A methionine at the end of a short helix marks the site on the target, a 2Fe-2S ferredoxin from Pseudomonadota. Around it lies a nonpolar patch bordered by acidic residues.

Target sequence: MVSITFIQHNGDEMTIDAEEGRSLMENAIAKGVDGIDADCGGGCACGTCHVFISEAYMDKLSAQDELEDAMLSMRPDREANSRLSCQVQVTEALDGMVVNVPEYQM

Starting minibinder, 93 residues: RHHHHLRFRWFILRLFVRVVRLVVRLGLSEEGAEEFVEDFEEYLEEILEADDDDDDDPEPNRAIVEEAKRLVRHIIKLIFRRFRRRRRRRRLQ

Co-folded model of the target and the binder:
Amino acid sequence: MVSITFIQHNGDEMTIDAEEGRSLMENAIAKGVDGIDADCGGGCACGTCHVFISEAYMDKLSAQDELEDAMLSMRPDREANSRLSCQVQVTEALDGMVVNVPEYQM
Amino acid sequence: RHHHHLRFRWFILRLFVRVVRLVVRLGLSEEGAEEFVEDFEEYLEEILEADDDDDDDPEPNRAIVEEAKRLVRHIIKLIFRRFRRRRRRRRLQ
């Protein structure tokens, strides 16, 4: 079991038991986390699954590829810890991870 | 002043994402996607010209449009490169 906590802009927290082998986005949507949409259909092209990853876990994430980087580059709210949650694979290494959900996806 | 350019950037982001999404969803060929992108770029210039009648400094908004043009072409190339690689791998099975 991989425990992941999502923190909304207003400070509301929701901790889920995430399933390994699925993306962070897929887990969030399946467990009813607000503010993350599956509009991309699994192709990194939607821009509606943006999240901020706790810095302690950045080294443990699936690699960010050129397409994800390009999609994030248009976002005015991009930070060093920005990821598209559809591109983050859930593994046991992410147990205890905290994810901040941006106020706006678009 | 900064809020005007920030709002413009979010507006351009929404258009940019919509274009990328449509290229994928419509199943456009690489050539068709490039033509679609040319139309998008012309539309961005029209938006910028219409907005340029304000008293605000136009150069930040110009920079946003130029970056969007660069990124959309880059993303389209990356998307079609990924499609070609997946097709080659399937044939080798």

All structures and binding effects here are computed, and none is measured. Initially, binder Leu13 and Phe16 in helix 1 and Ala68 and Leu71 in helix 3 surround that methionine, Met74. Each design mutates the current lead, the best binder so far.

## Design 1: L71W+L78H

In this binder, L71W+L78H is predicted to reduce binding sharply. Binder Leu71 originally rests on target Ser73 and Met74, and Leu78 on target Glu66 and Leu67. The variant cannot be placed reliably. Tryptophan may be too bulky or histidine too polar, but their effects are not separated.

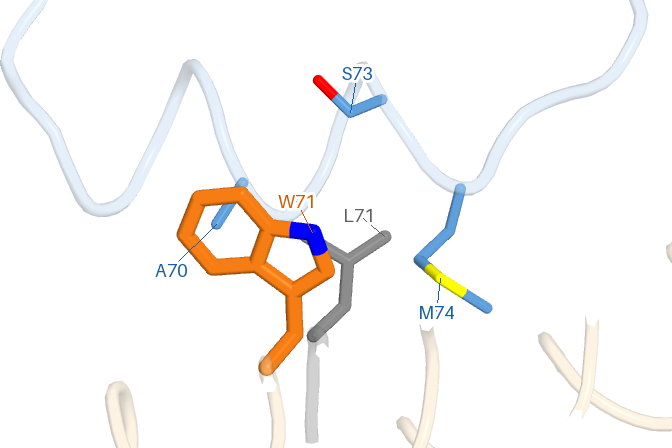
L71W beside target Ala70, Ser73 and Met74, with the old side chain gray, the new one orange and target residues blue. Here and below, any dashes link polar atoms that lie close in one sampled model; only those that persist from model to model count as bonds in the text.

## Design 2: H5L+V17L

The H5L+V17L variant is predicted to associate more readily than the starting binder and becomes the current lead. In helix 1, position 5 makes no lasting target contact, while Leu17 keeps valine's contact with target Met106 and leaves Cys46. Binder Trp10 gains target Tyr104. The longer leucine may seat the helix better, though either mutation could be responsible.

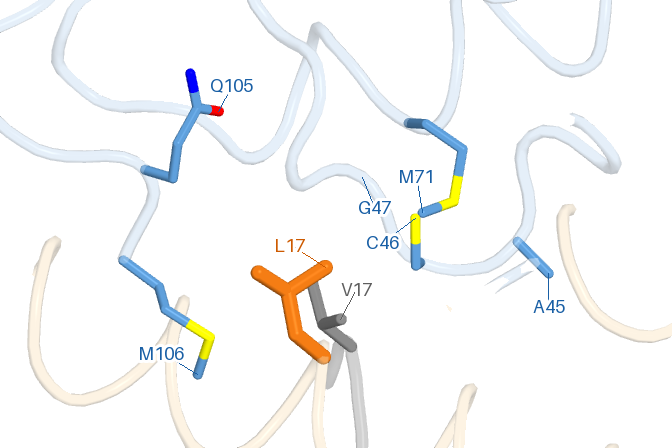
V17L near target Cys46, Gly47 and Met106.

## Design 3: R21W+L71P

With R21W+L71P, the complex is expected to form less readily. Binder position 21 exchanges a salt bridge with target Asp39 for glancing contact with Ala45 and Cys46. Binder Pro71 keeps target Met74 but loses Ala70 and Ser73. Both the missing charge and proline's tendency to disrupt helices plausibly contribute.

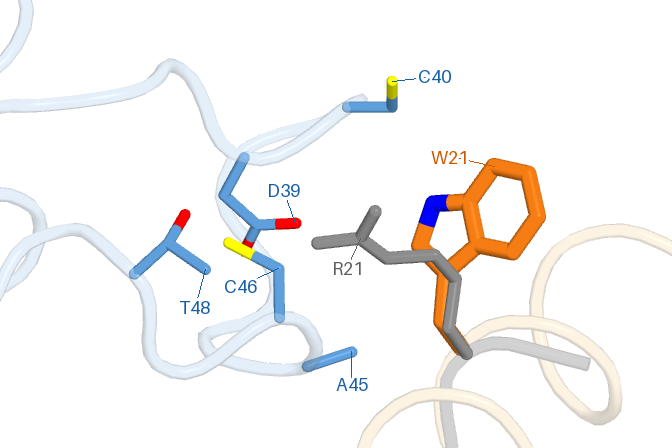
R21W near target Asp39, Ala45 and Cys46.

## Design 4: I75L+L78I

The model suggests that I75L+L78I lowers affinity. In helix 3, position 78 still meets target Glu66 and Leu67, and position 75 keeps Ala70 and Met71. However, binder positions 75 and 79 lose target Leu67, and binder Phe16 loses Met71. Both mutations preserve size, so branching probably matters here.

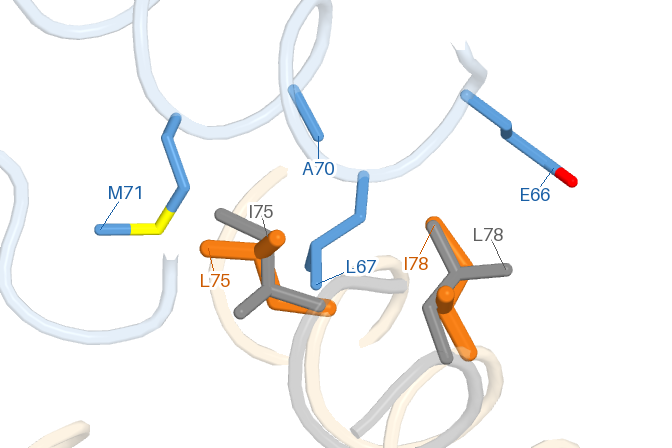
I75L+L78I beside target Glu66, Leu67, Ala70 and Met71.

## Design 5: R9Q

R9Q leaves predicted binding about the same and is not retained. Glutamine, like arginine, lies against target Pro76 from helix 1, suggesting that this contact does not require a charge.

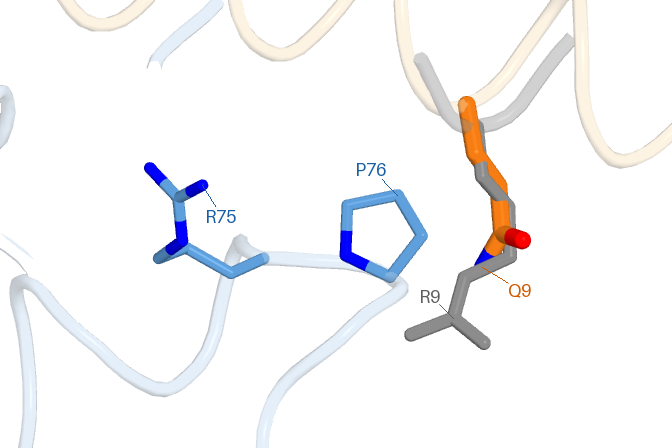
R9Q beside target Arg75 and Pro76.

## Design 6: L13V

The L13V variant is predicted to associate less readily than the current lead. Binder Leu13 spans target Met74, Arg75 and Pro76, whereas valine reaches only Met74. The shorter side chain apparently underfills this spot, despite a new contact between binder Arg82 and target Leu67.

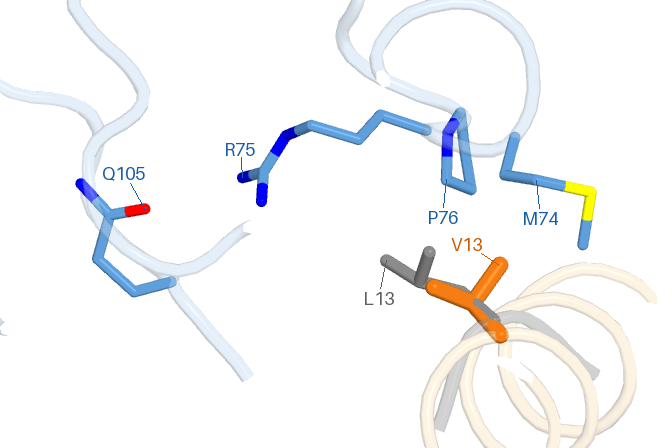
L13V near target Met74, Arg75 and Pro76.

## Design 7: V24A+A68V

After V24A+A68V, the complex is expected to form less readily. Binder position 24, in helix 1, still grazes target Ala45, and position 68 still meets Met74. Binder Ile75 loses target Leu67, perhaps because the larger Val68 nudges helix 3, but the contacts offer no firm explanation.

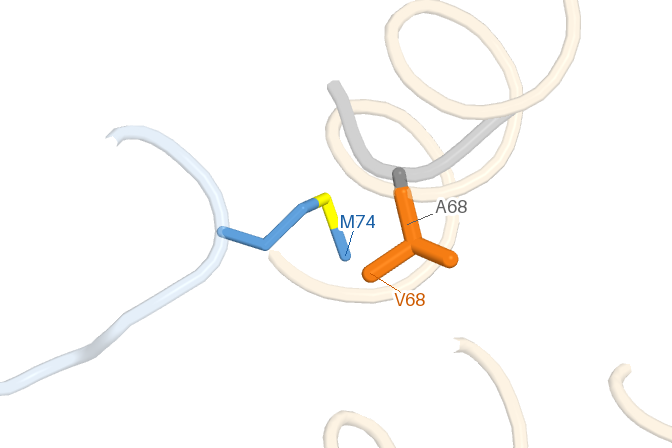
A68V beside target Met74.

## Design 8: R9L+L78F

The model suggests that R9L+L78F leaves affinity far lower. Binder Arg9 previously meets target Pro76, and Leu78 meets Glu66 and Leu67, but the variant has no dependable bound arrangement. Together with design 1, this hints that rings fit poorly at position 78, although neither design isolates that change.

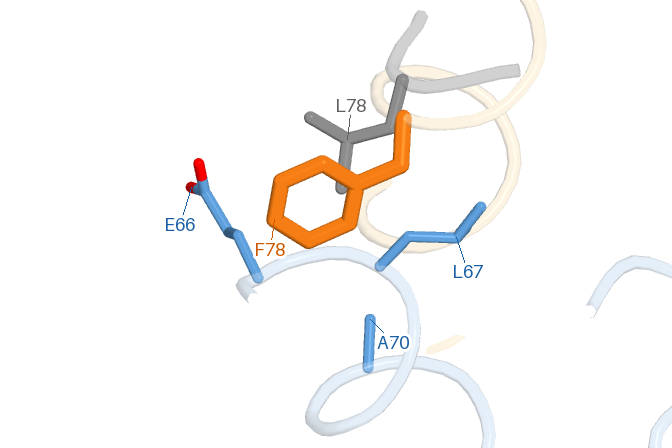
L78F laid onto the earlier design's pose, near target Glu66, Leu67 and Ala70.

## Design 9: Y43E

Y43E boosts predicted binding and joins H5L+V17L in the current lead. Neither residue at this helix 2 position consistently touches the target. Binder Arg82 gains target Leu67, while binder Ala68 and Ile75 lose Met74 and Leu67, respectively. These shifts do not explain the gain, which may arise indirectly through the binder's fold.

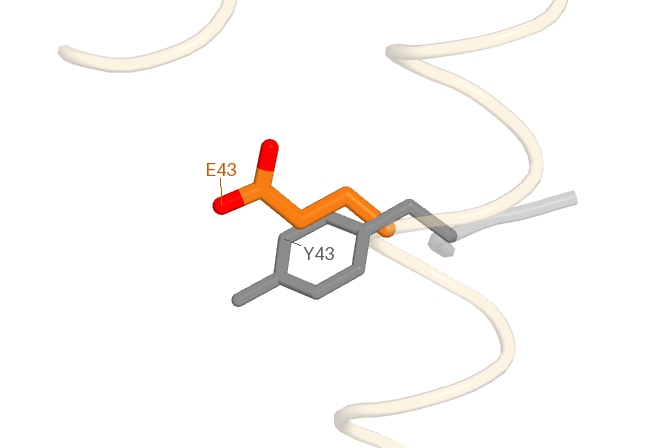
Y43E, with no target residue close enough to draw.

## Design 10: R14E

The R14E variant is predicted to associate much less readily. This helix 1 position still touches target Met106, and binder Ile79 and Arg82 even gain contacts with target Ala45 and Gln87, respectively. Repulsion between the new carboxylate and the acidic target is a plausible cause.

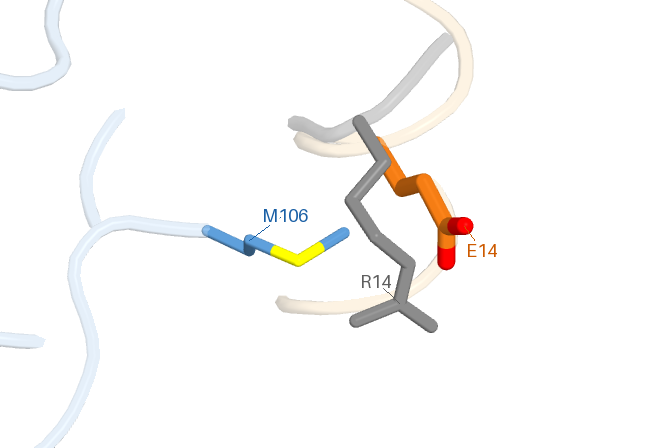
R14E beside target Met106.

## Design 11: E67K

With E67K, the complex is expected to form about as readily, so the current lead stands. In helix 3, binder Glu67 has no persistent target partner, whereas lysine touches target Ser73 and hydrogen-bonds to its backbone. The helix also gains contacts with target Glu66, Leu67 and Met74, so added contacts need not improve a prediction.

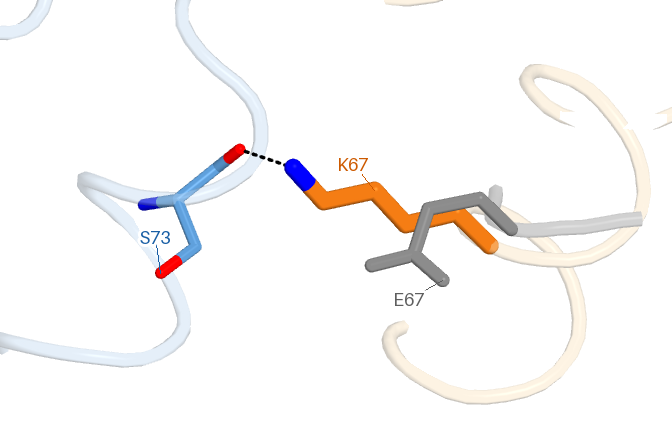
E67K beside target Ser73.

## Design 12: I75V+I79L

The model suggests that I75V+I79L raises affinity, and both mutations enter the current lead. Binder Val75 keeps target Ala70 and Met71 and adds Leu67, which position 79 continues to touch. Binder Ala68 regains target Met74, and Leu71 gains Ala70. The pair may let helix 3 settle more closely onto the nonpolar patch.

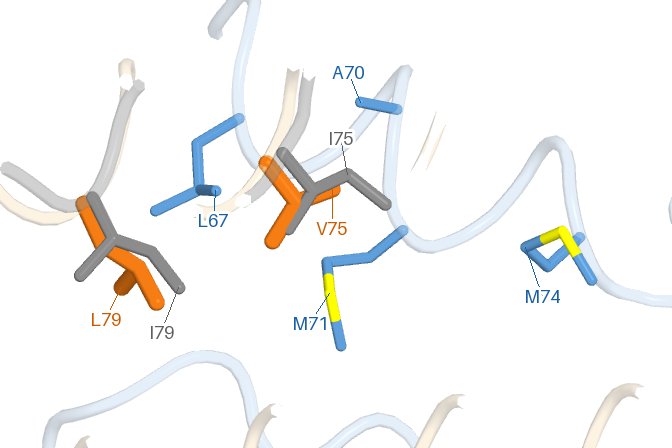
I75V+I79L near target Leu67, Ala70, Met71 and Met74.

## Design 13: R14D

In this binder, R14D reduces predicted binding. Aspartate preserves the contact with target Met106, while binder Leu71 loses target Ala70. As with glutamate, replacing a positive charge with a negative one probably suits this acidic target poorly.

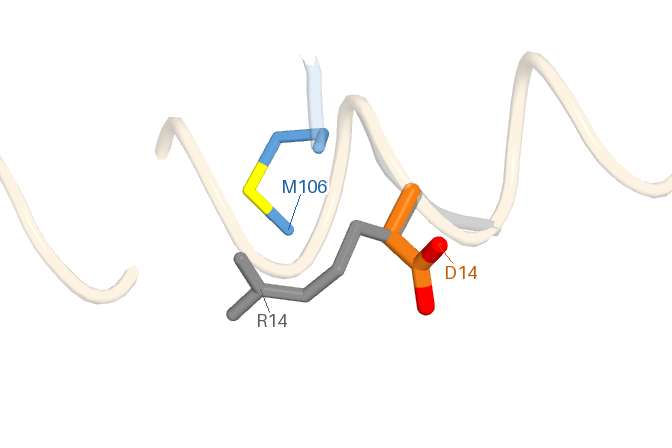
R14D beside target Met106.

## Design 14: W10K+L79Y

The W10K+L79Y variant is predicted to associate far less readily, and its placement is uncertain. In the current lead, binder Trp10 covers target Arg75, Pro76, Asp77, Tyr104 and Met106, while Leu79 touches Leu67. Lysine lacks tryptophan's broad face and tyrosine may crowd helix 3, so either could account for the loss.

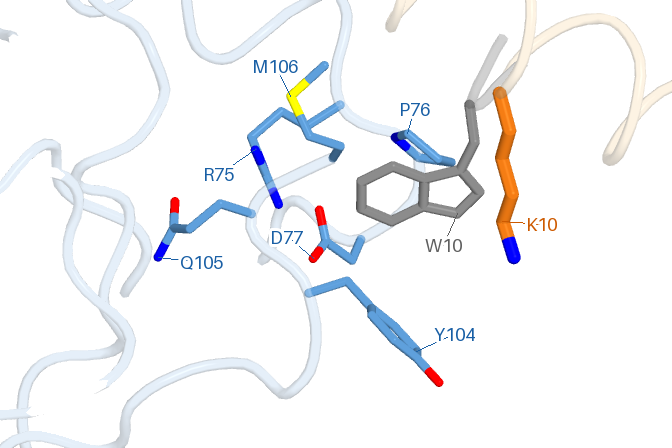
W10K near target Arg75, Pro76, Asp77, Tyr104 and Met106.

## Design 15: R9Q

When R9Q is made in the current lead, the complex is expected to form less readily. Contact with target Pro76 persists and does not explain the decline. The same mutation is neutral in design 5, so its effect may depend on the rest of the binder.

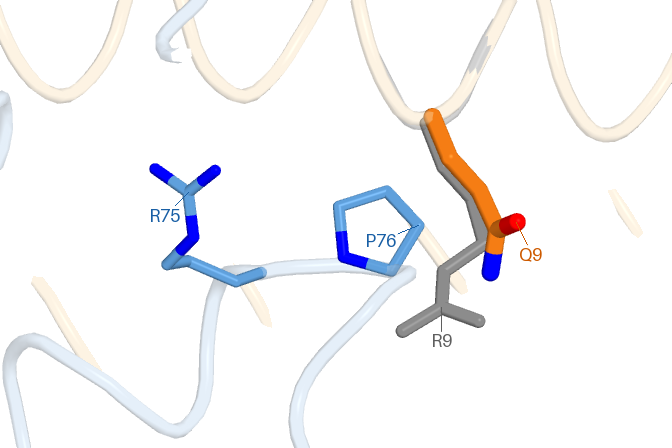
R9Q near target Arg75 and Pro76.

## Design 16: F36Y+L92A

The model suggests that F36Y+L92A leaves affinity about where it was, and neither mutation is kept. Binder positions 36 in helix 2 and 92 in helix 3 lack stable target contacts before and after, consistent with this result.

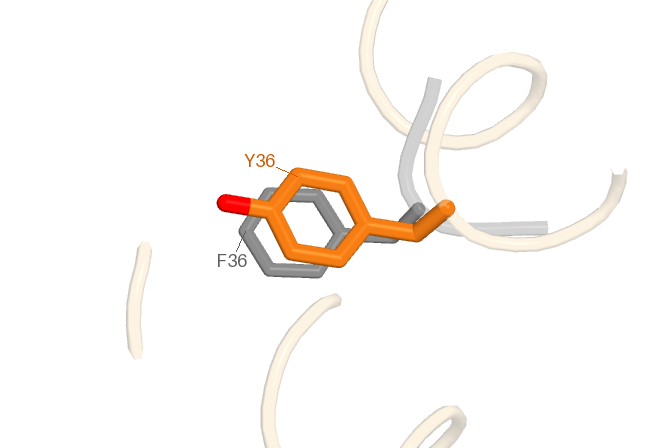
F36Y, with no target residue near enough to show.

## What the predictions favor

The best binder is design 12, carrying H5L+V17L+Y43E+I75V+I79L. It is predicted to bind far better than the starting binder, with a confidently modelled interface.

Final sequence: RHHHLLRFRWFILRLFLRVVRLVVRLGLSEEGAEEFVEDFEEELEEILEADDDDDDDPEPNRAIVEEAKRLVRHVIKLLFRRFRRRRRRRRLQ

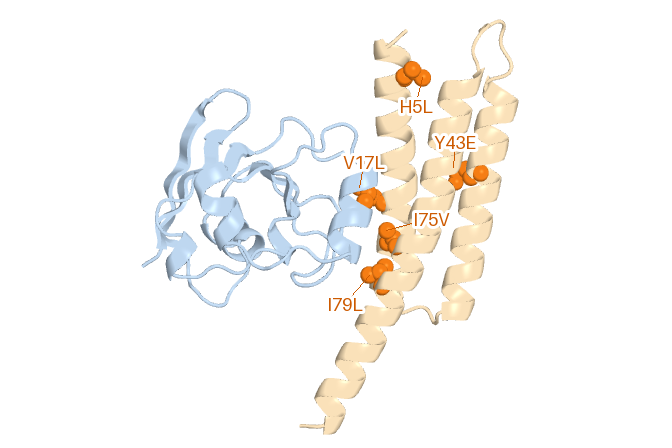
The final complex, with the target pale blue, the binder pale orange and side chains that differ from the start as orange spheres.

The predictions favor two helices presenting closely fitted nonpolar side chains. On binder helix 1, Trp10 spreads across the target loops bearing Pro76 and Met106, Leu13 reaches Met74 and Arg75, Leu17 meets Met106, and Phe16 and Val20 cover Met71. On helix 3, small Ala68 and aliphatic Leu71, Val75, Leu78 and Leu79 follow the target helix from Glu66 to Met74.

Positive charge suits the rim. Binder Arg21 pairs with target Asp37 and Asp39, Arg25 with Asp39, Arg81 with Glu66, and Arg82 with Asp65. Arginine is also preferred at binder positions 9 and 14, as is glutamate over tyrosine at 43, outside the interface.

In the binder, the predictions disfavor acidic residues at 14 and shortening Leu13 to valine. Less certainly, because the evidence comes from paired mutations, they argue against replacing Trp10 or Arg21, placing proline at 71, or introducing aromatic rings at 71, 78 or 79.